Q: The target is phosphoribosylglycinamide formyltransferase from Fusobacterium: MFKIIVLVSGSGTNMLQLIKNDIKIDCIIADRECKAKNIADEYKIDFILLNRDKEISKNLLKIFEKRKPDLIVLAGFLSILDGEILEKYKNKIINIHPSLLPKYGGKGMYGLKVHQAVFKNGDKESGCTVHYVTSDVDAGEIIAQDKVDISMAKSPKEIQKIVLEREWKLLPRVVKELIKKSINN

The starting minibinder is: QTMAELEEDLIDAFYRIARFAEKENKASGEPLSSAELRARLIAAFYRKHRDQIDAVLATGSTKLVDFMLQ

Folding the sequences together gives this model.
């Protein structure tokens, strides 16, 4: 069985779209109290709450050593992974970022801040990127991107909504492709 | 937005700024001590978010300050 763990910090809407696309999630791990717990409870998926502290990557690694996930999906996860977990799970940790990376990644670029920057710069196009997680934040190998016209958006929140709808399609597609690739190998 | 939500947002923001600053400092030719770097980050963060931080502190909550000082 292909085991997937999803890491979240917030509403969990990307995670919900994985569930709605018939992707089985082994465990949901959060680094703060968040609304994704409600989704976990509704779908009867194991939910683990961790503290956002210096040991979070080590604590995640302990969970992974027990559950042995084949894929870890960061979907609105704000803690930054470091240390041994990145070597042991090389090419097994993916993230979805709400921009056309390498644009609008890295320092300060999370959540609504990404769309605020896009709006301030007057970009007519935005999108989302699924990529592998490495020690270089938002700079790992890109797996897939989806571009979207935002020329009619009147605010950062409108951009966020437009991009989020594309994330909901892109992430399940990439995860399904990765599952299929594992079966054929 | 509640004061508890604002406090969590400030903690998120400080956490991210601190993690990037620590990475840049480690790669620097003249890295600051952890204590000196942290002190500078707290001062800069307070200057940038003065009104919001003052509002959180007025509630009596110490969660943000405890996080920044660790």
């Amino acid at each position: 069985m292909f085991k997937i763990i999803v890491l979240v910090s917030g509403s969990g809407t990307n995670m919900l779209q994985l569930i709605k696309n018939d992707i089985k999630i082994d465990c949901i791990i959060a680094d703060r109290e968040c609304k994704a717990k409600n989704i976990a409870d509704e779908y009867k998926i194991d939910f683990i709450l961790l503290n956002r502290d210096k040991e979070i990557s080590k604590n995640l690694l302990k969970i992974f050593e027990k559950r042995k996930p084949d894929l870890i999906v960061l979907a609105g996860f704000l803690s930054i992974l470091d240390g041994e977990i990145l070597e042991k799970y090389k090419n097994k940790i993916i993230n979805i970022h709400p921009s056309l990376l390498p644009k609008y990644g890295g320092k300060g670029m999370y959540g609504l801040k990404v769309h605020q920057a896009v709006f301030k710069n007057g970009d007519k196009e935005s999108g989302c990127t699924v990529h592998y997680v490495t020690s270089d934040v938002d700079a790992g190998e890109i797996i897939a991107q989806d571009k979207v016209d935002i020329s009619m958006a009147k605010s950062p929140k409108e951009i966020q909504k437009i991009v989020l709808e594309r994330e909901w399609k892109l992430l399940p597609r990439v995860v399904k492709e990765l599952i299929k690739k594992s079966i054929n190998n | 937005q509640t004061m508890a939500e604002l406090e969590e947002d400030l903690i998120d923001a400080f956490y991210r700024i601190a993690r990037f600053a620590e990475k840049e400092n480690k790669a620097s030719g003249e890295p600051l001590s952890s204590a000196e770097l942290r002190a500078r980050l707290i001062a800069a963060f307070y200057r940038k978010h003065r009104d919001q931080i003052d509002a959180v502190l007025a509630t009596g909550s110490t969660k943000l300050v405890d996080f920044m000082l660790q």

A: All structures and binding effects here are computed predictions that only experiments could confirm.

Q: What do Asp12→Ser and Glu24→Met do to the binder?

A: The mutant scores below the start, which remains the baseline. On the binder's first helix, Asp12 forms salt bridges with target Arg32 and Arg52, and Glu24 with target Lys107. Removing both charges may explain why no reliable binding arrangement emerges.

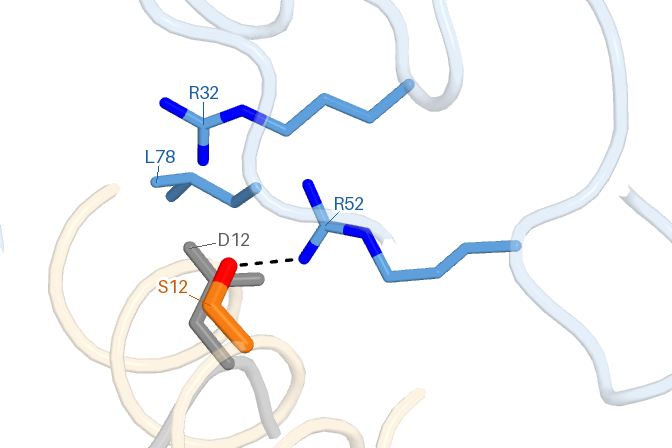
Asp12→Ser near target Arg32, Arg52 and Leu78, with the old side chain gray, the new one orange and target residues blue. Here and below, any dashes link polar atoms that lie close in one sampled model; some don't hold up in repeat predictions, and the text doesn't count them.

Q: What about Asp12→Tyr, Arg19→Asn and Lys23→Gln?

A: This is inferior by the score, and its placement is uncertain. Besides Asp12's salt bridges, it gives up Arg19's pairing with target Asp82 and may disturb Lys23's hydrogen bond to the target's Ser135 backbone.

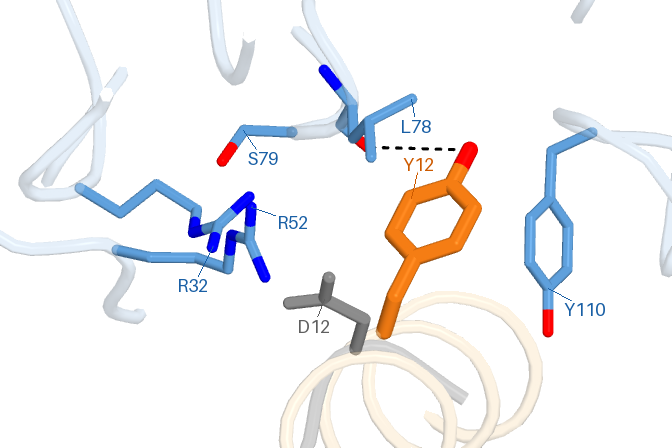
Asp12→Tyr beside target Arg32, Arg52, Leu78 and Tyr110.

Q: And Asp12→Leu with Arg19→Trp?

A: The pair scores above the start and becomes the baseline. Leu12 rests against target Arg52, Leu78 and Tyr110, and Trp19 against target Ile80 and Val137. Nonpolar packing apparently outweighs the lost salt bridges and Arg19's bond to the Ile80 backbone, though neither change is tested alone.

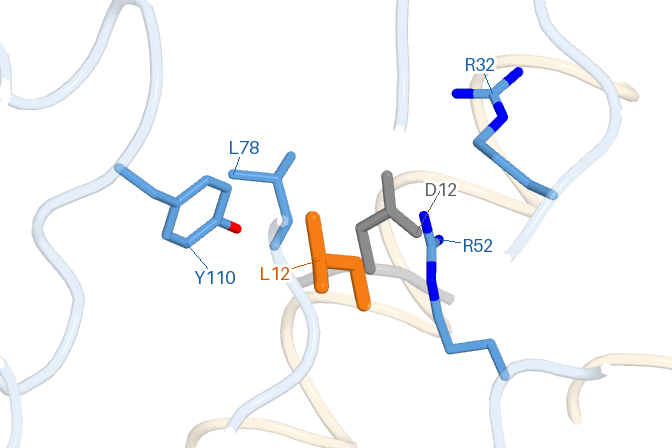
Asp12→Leu among target Arg32, Arg52, Leu78 and Tyr110.

Q: How do Tyr15→His, Trp19→Ile and Lys23→Thr fare?

A: They score far below the baseline, with no dependable complex predicted. Tyr15 and Lys23 hydrogen-bond to the target backbone at Ile80 and Ser135 respectively, while Trp19 covers Ile80 and Val137. The shorter replacements may not reach these partners.

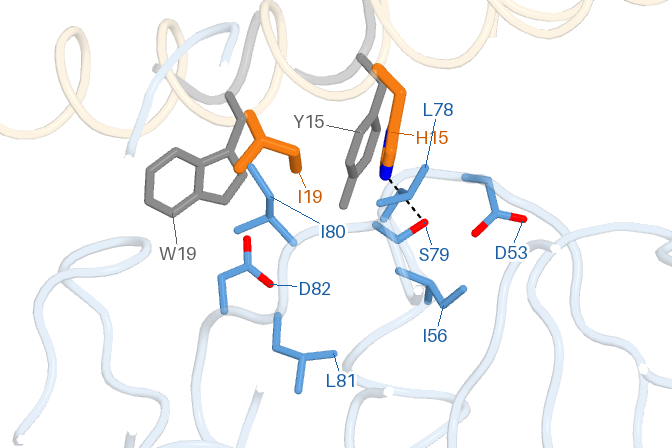
Tyr15→His and Trp19→Ile near target Ser79, Ile80 and Asp82.

Q: What happens with Leu12→Lys, Ala13→Lys and Phe67→Met?

A: The mutant is far inferior by the score and cannot be placed with confidence. Ala13 and Phe67 only graze the target, but Leu12 lies against its Arg52. Added lysines could be repelled by that residue and by nearby target Arg32 and Lys113.

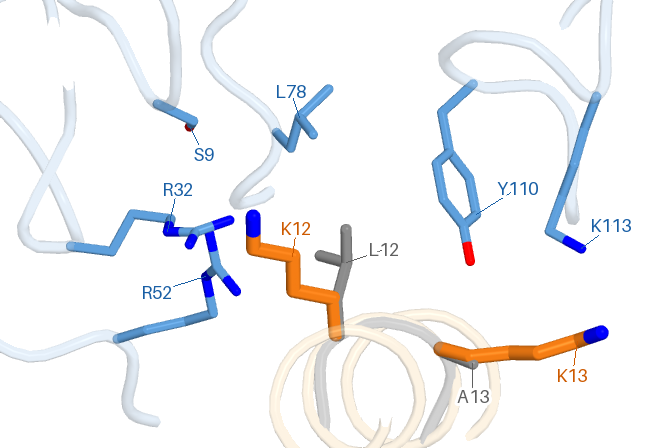
Leu12→Lys and Ala13→Lys, overlaid on the baseline pose, near target Arg32, Arg52 and Lys113.

Q: And Tyr15→Met with Gln70→Lys?

A: It scores far below the baseline, leaving the binding geometry unresolved. Methionine lacks the ring and hydroxyl that Tyr15 offers target Ser79 and Ile80. Gln70, at the binder's end, merely brushes target Asp53 and Lys54, so the tyrosine seems the likelier loss.

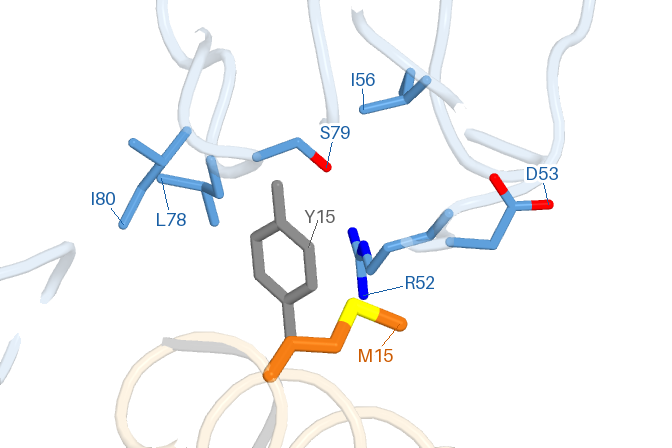
Tyr15→Met, overlaid on the baseline pose, near target Arg52, Ser79 and Ile80.

Q: What comes of Glu8→Asp and Phe20→Pro?

A: By the score this is far inferior, and no trustworthy pose results. Glu8 only skims target Arg52 here, whereas Phe20 nestles among target Ile80, Gly106, Lys107 and Val137. Proline removes that aromatic surface and probably distorts the first helix.

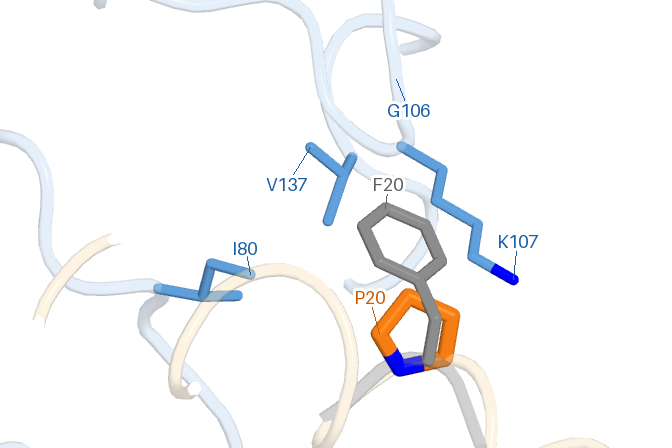
Phe20→Pro, overlaid on the baseline pose, among target Ile80, Gly106, Lys107 and Val137.

Q: How about Leu12→Asp, Ala13→Glu and Arg16→His?

A: The mutant is superior by the score, and all three changes carry forward. Asp12 regains its salt bridges with target Arg32 and Arg52, and Glu13 adds one with target Lys113. His16 still meets target Tyr110, but Arg16's bond to the target's Leu78 backbone goes, as does Lys23's to Ser135. Matching the target's positive charges plausibly compensates.

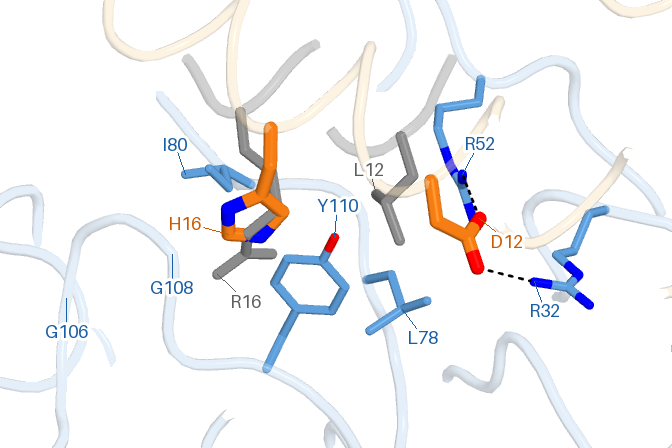
Arg16→His and Leu12→Asp near target Arg32, Arg52, Leu78 and Tyr110.

Q: What do Tyr15→Ile and Trp19→Val give?

A: A mutant that scores far below the new baseline and has no clear placement. Both aromatic rings along target Ser79 and Ile80 give way to small, beta-branched side chains, which likely fill less space and suit the helix less well.

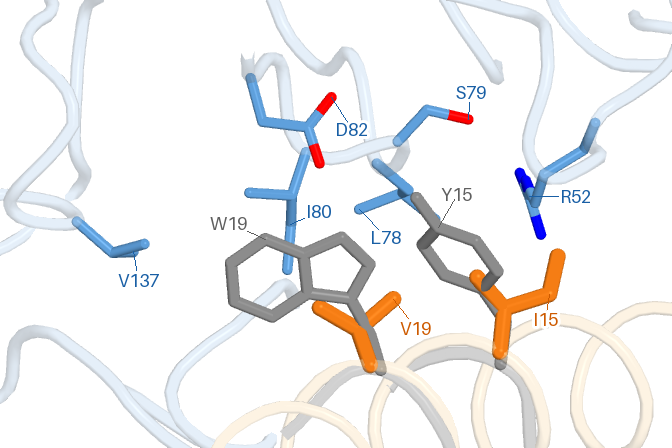
Tyr15→Ile and Trp19→Val, overlaid on the baseline pose, near target Ser79, Ile80 and Val137.

Q: And Tyr15→Leu alone?

A: That scores below the baseline. Leucine touches target Ser79 and Ile80 but loses tyrosine's hydrogen bond to the Ile80 backbone and its contact with target Arg52. Binder Phe20 also slips off Ile80. Nonpolar contact alone seems an incomplete substitute for tyrosine.

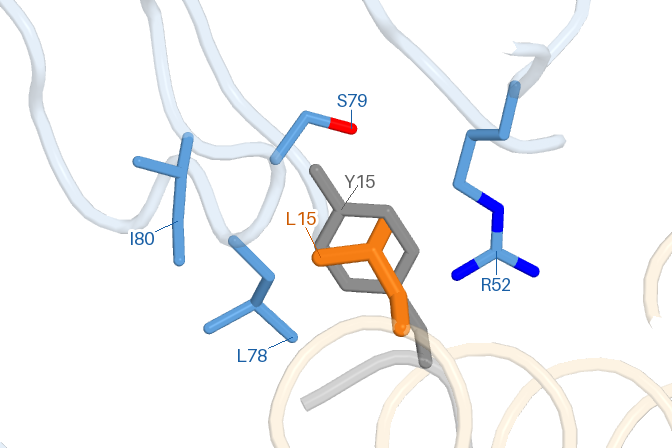
Tyr15→Leu beside target Arg52, Ser79 and Ile80.

Q: What about Glu8→Gln, His16→Arg and Ala18→Ser?

A: The score is about level, so the baseline stays. Gln8 still touches target Arg32 but forfeits the salt bridge, while Arg16 recovers its bond to the target's Leu78 backbone and contact with Ile80. These effects may cancel. Binder position 18 has no consistent contact either way.

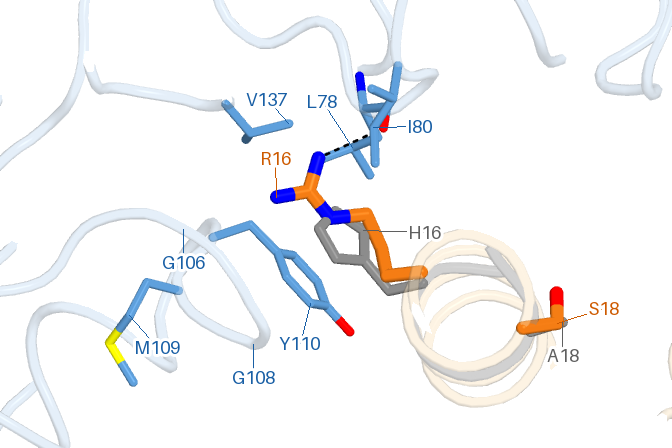
His16→Arg and Ala18→Ser with target Leu78, Ile80 and Tyr110.

Q: How does Trp19→Gln do?

A: It scores far above the baseline and replaces it. Where tryptophan lies against target Ile80 and Val137, glutamine hydrogen-bonds to the target backbone at Leu78 and Ile80 and touches Ser79 and Ile80. Its amide can both donate and accept, which probably suits this loop's exposed backbone. Binder Tyr15 shifts its hydrogen bond to target Ser79, and Lys23 regains target Ser135 and meets Ile80.

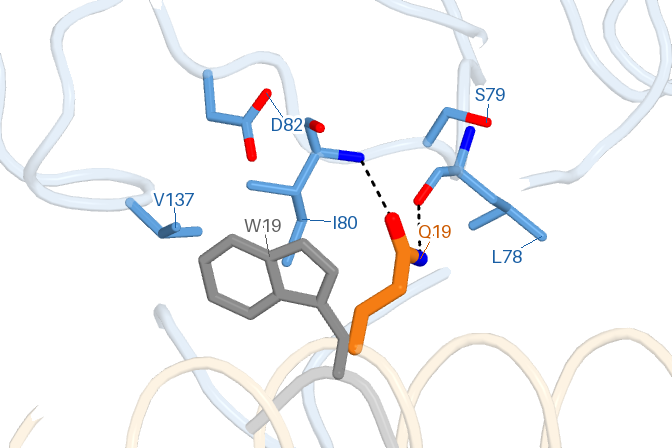
Trp19→Gln beside target Leu78, Ser79, Ile80 and Val137.

Q: And Gln19→Met, Lys23→Tyr and Phe67→Trp?

A: Together they are far inferior by the score. Methionine keeps the packing but loses glutamine's backbone bonds. Tyr23 trades the bond to target Ser135 for one to Asp82, and Trp67 stays on target Arg52, whose backbone bond with binder Gln70 disappears. The lost backbone bonds are a likely cause.

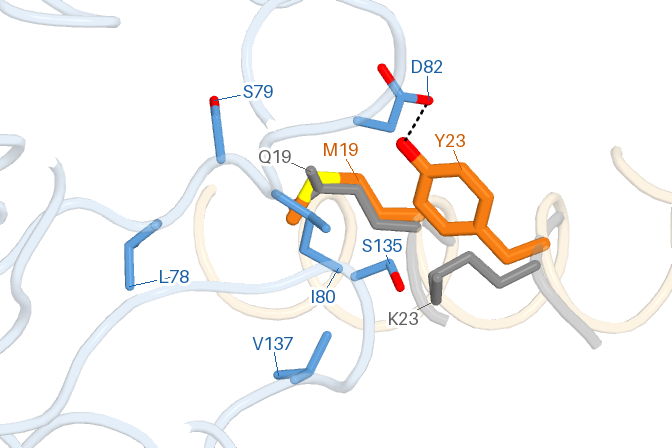
Gln19→Met and Lys23→Tyr near target Leu78, Ile80, Asp82 and Ser135.

Q: What does Phe67→Trp do by itself?

A: It scores below the baseline. Either ring reaches from the binder's third helix to target Arg52, so the contacts don't explain the drop. The larger fall in the previous mutant suggests its other changes add a cost.

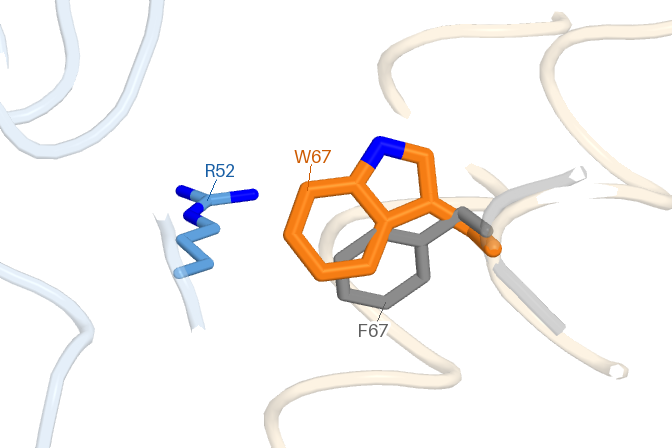
Phe67→Trp beside target Arg52.

Q: How about Gln19→Tyr with Arg47→Glu?

A: This pair scores far below the baseline. Tyr19 leans on target Ile80 without glutamine's backbone bonds. Binder Tyr15 switches its hydrogen bond from target Ser79 to Ile80, and His16 from target Gly108 to Leu78. Position 47, on the binder's second helix, makes no lasting target contact, so position 19 is the likelier cause.

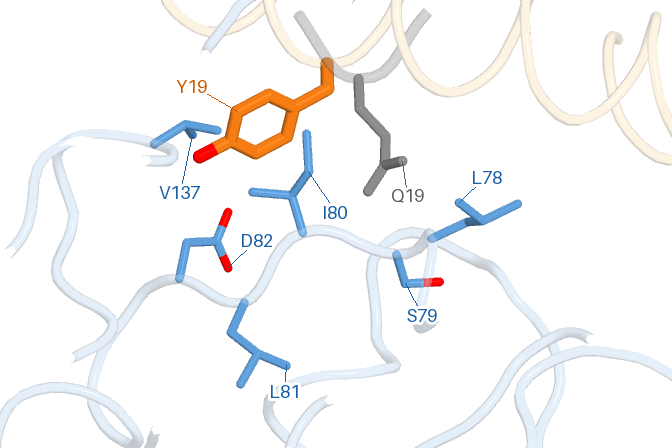
Gln19→Tyr near target Leu78, Ser79 and Ile80.

Q: What happens with Tyr15→Trp, Gln19→Ile and Phe67→His?

A: The mutant is far inferior by the score. Trp15 keeps a bond to target Ser79 and spreads onto Asp53 and Leu78, and binder Glu22 and Lys63 gain salt bridges with target Lys54 and Glu33. But Ile19 cannot make glutamine's bonds, His67 leaves target Arg52, and Phe20 loses target Gly106 and Val137. The new contacts apparently cannot replace these.

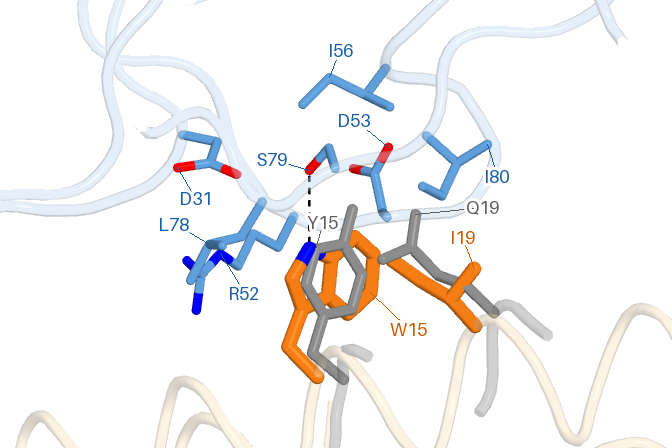
Tyr15→Trp and Gln19→Ile near target Arg52, Asp53, Ser79 and Ile80.

Q: And Glu8→Arg?

A: It scores far below the baseline, with no credible bound structure. Glu8 forms a salt bridge with target Arg32, so reversing its charge likely turns attraction into repulsion.

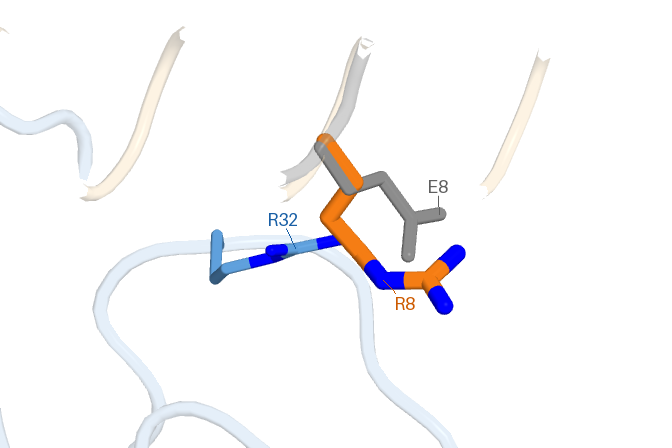
Glu8→Arg, overlaid on the baseline pose, beside target Arg32.

Q: Which design is best overall?

A: The baseline reached with Trp19→Gln, which scores far above the start and differs from it by Ala13→Glu, Arg16→His and Arg19→Gln: QTMAELEEDLIDEFYHIAQFAEKENKASGEPLSSAELRARLIAAFYRKHRDQIDAVLATGSTKLVDFMLQ

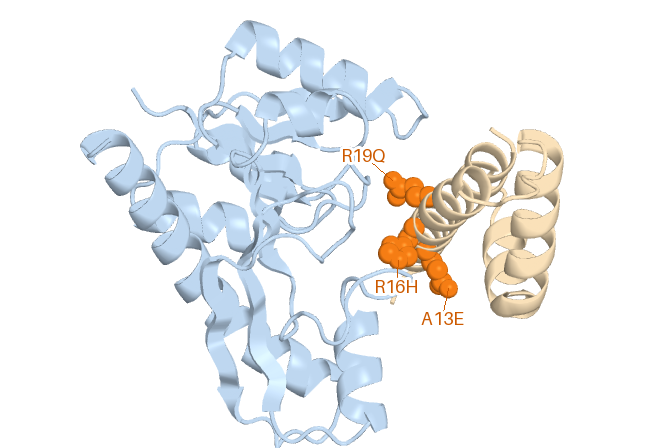
The whole final complex, with the target pale blue, the binder pale orange and side chains that differ from the start as orange spheres.

Q: What does this target want from a binder?

A: The predictions favor an interface carried mainly by the first helix. The clearest preference is Gln19, whose amide bonds to the target backbone at Leu78 and Ile80, alongside Tyr15, which offers a ring and hydroxyl to target Arg52 and Ser79. Acidic residues at binder positions 8, 12, 13 and 24 match target Arg32, Arg52, Lys113 and Lys107, although leucine is tolerated at 12 alongside Trp19. On the third helix, phenylalanine is favored over tryptophan at 67.

Binder Phe20 packs between target Ile80 and Val137, while His16 and Lys23 add bonds to the target backbone, though none of these three is tested alone. The predictions argue against positive charge facing the target's arginines, proline within the first helix, and giving up Tyr15 or Gln19 for side chains that only pack.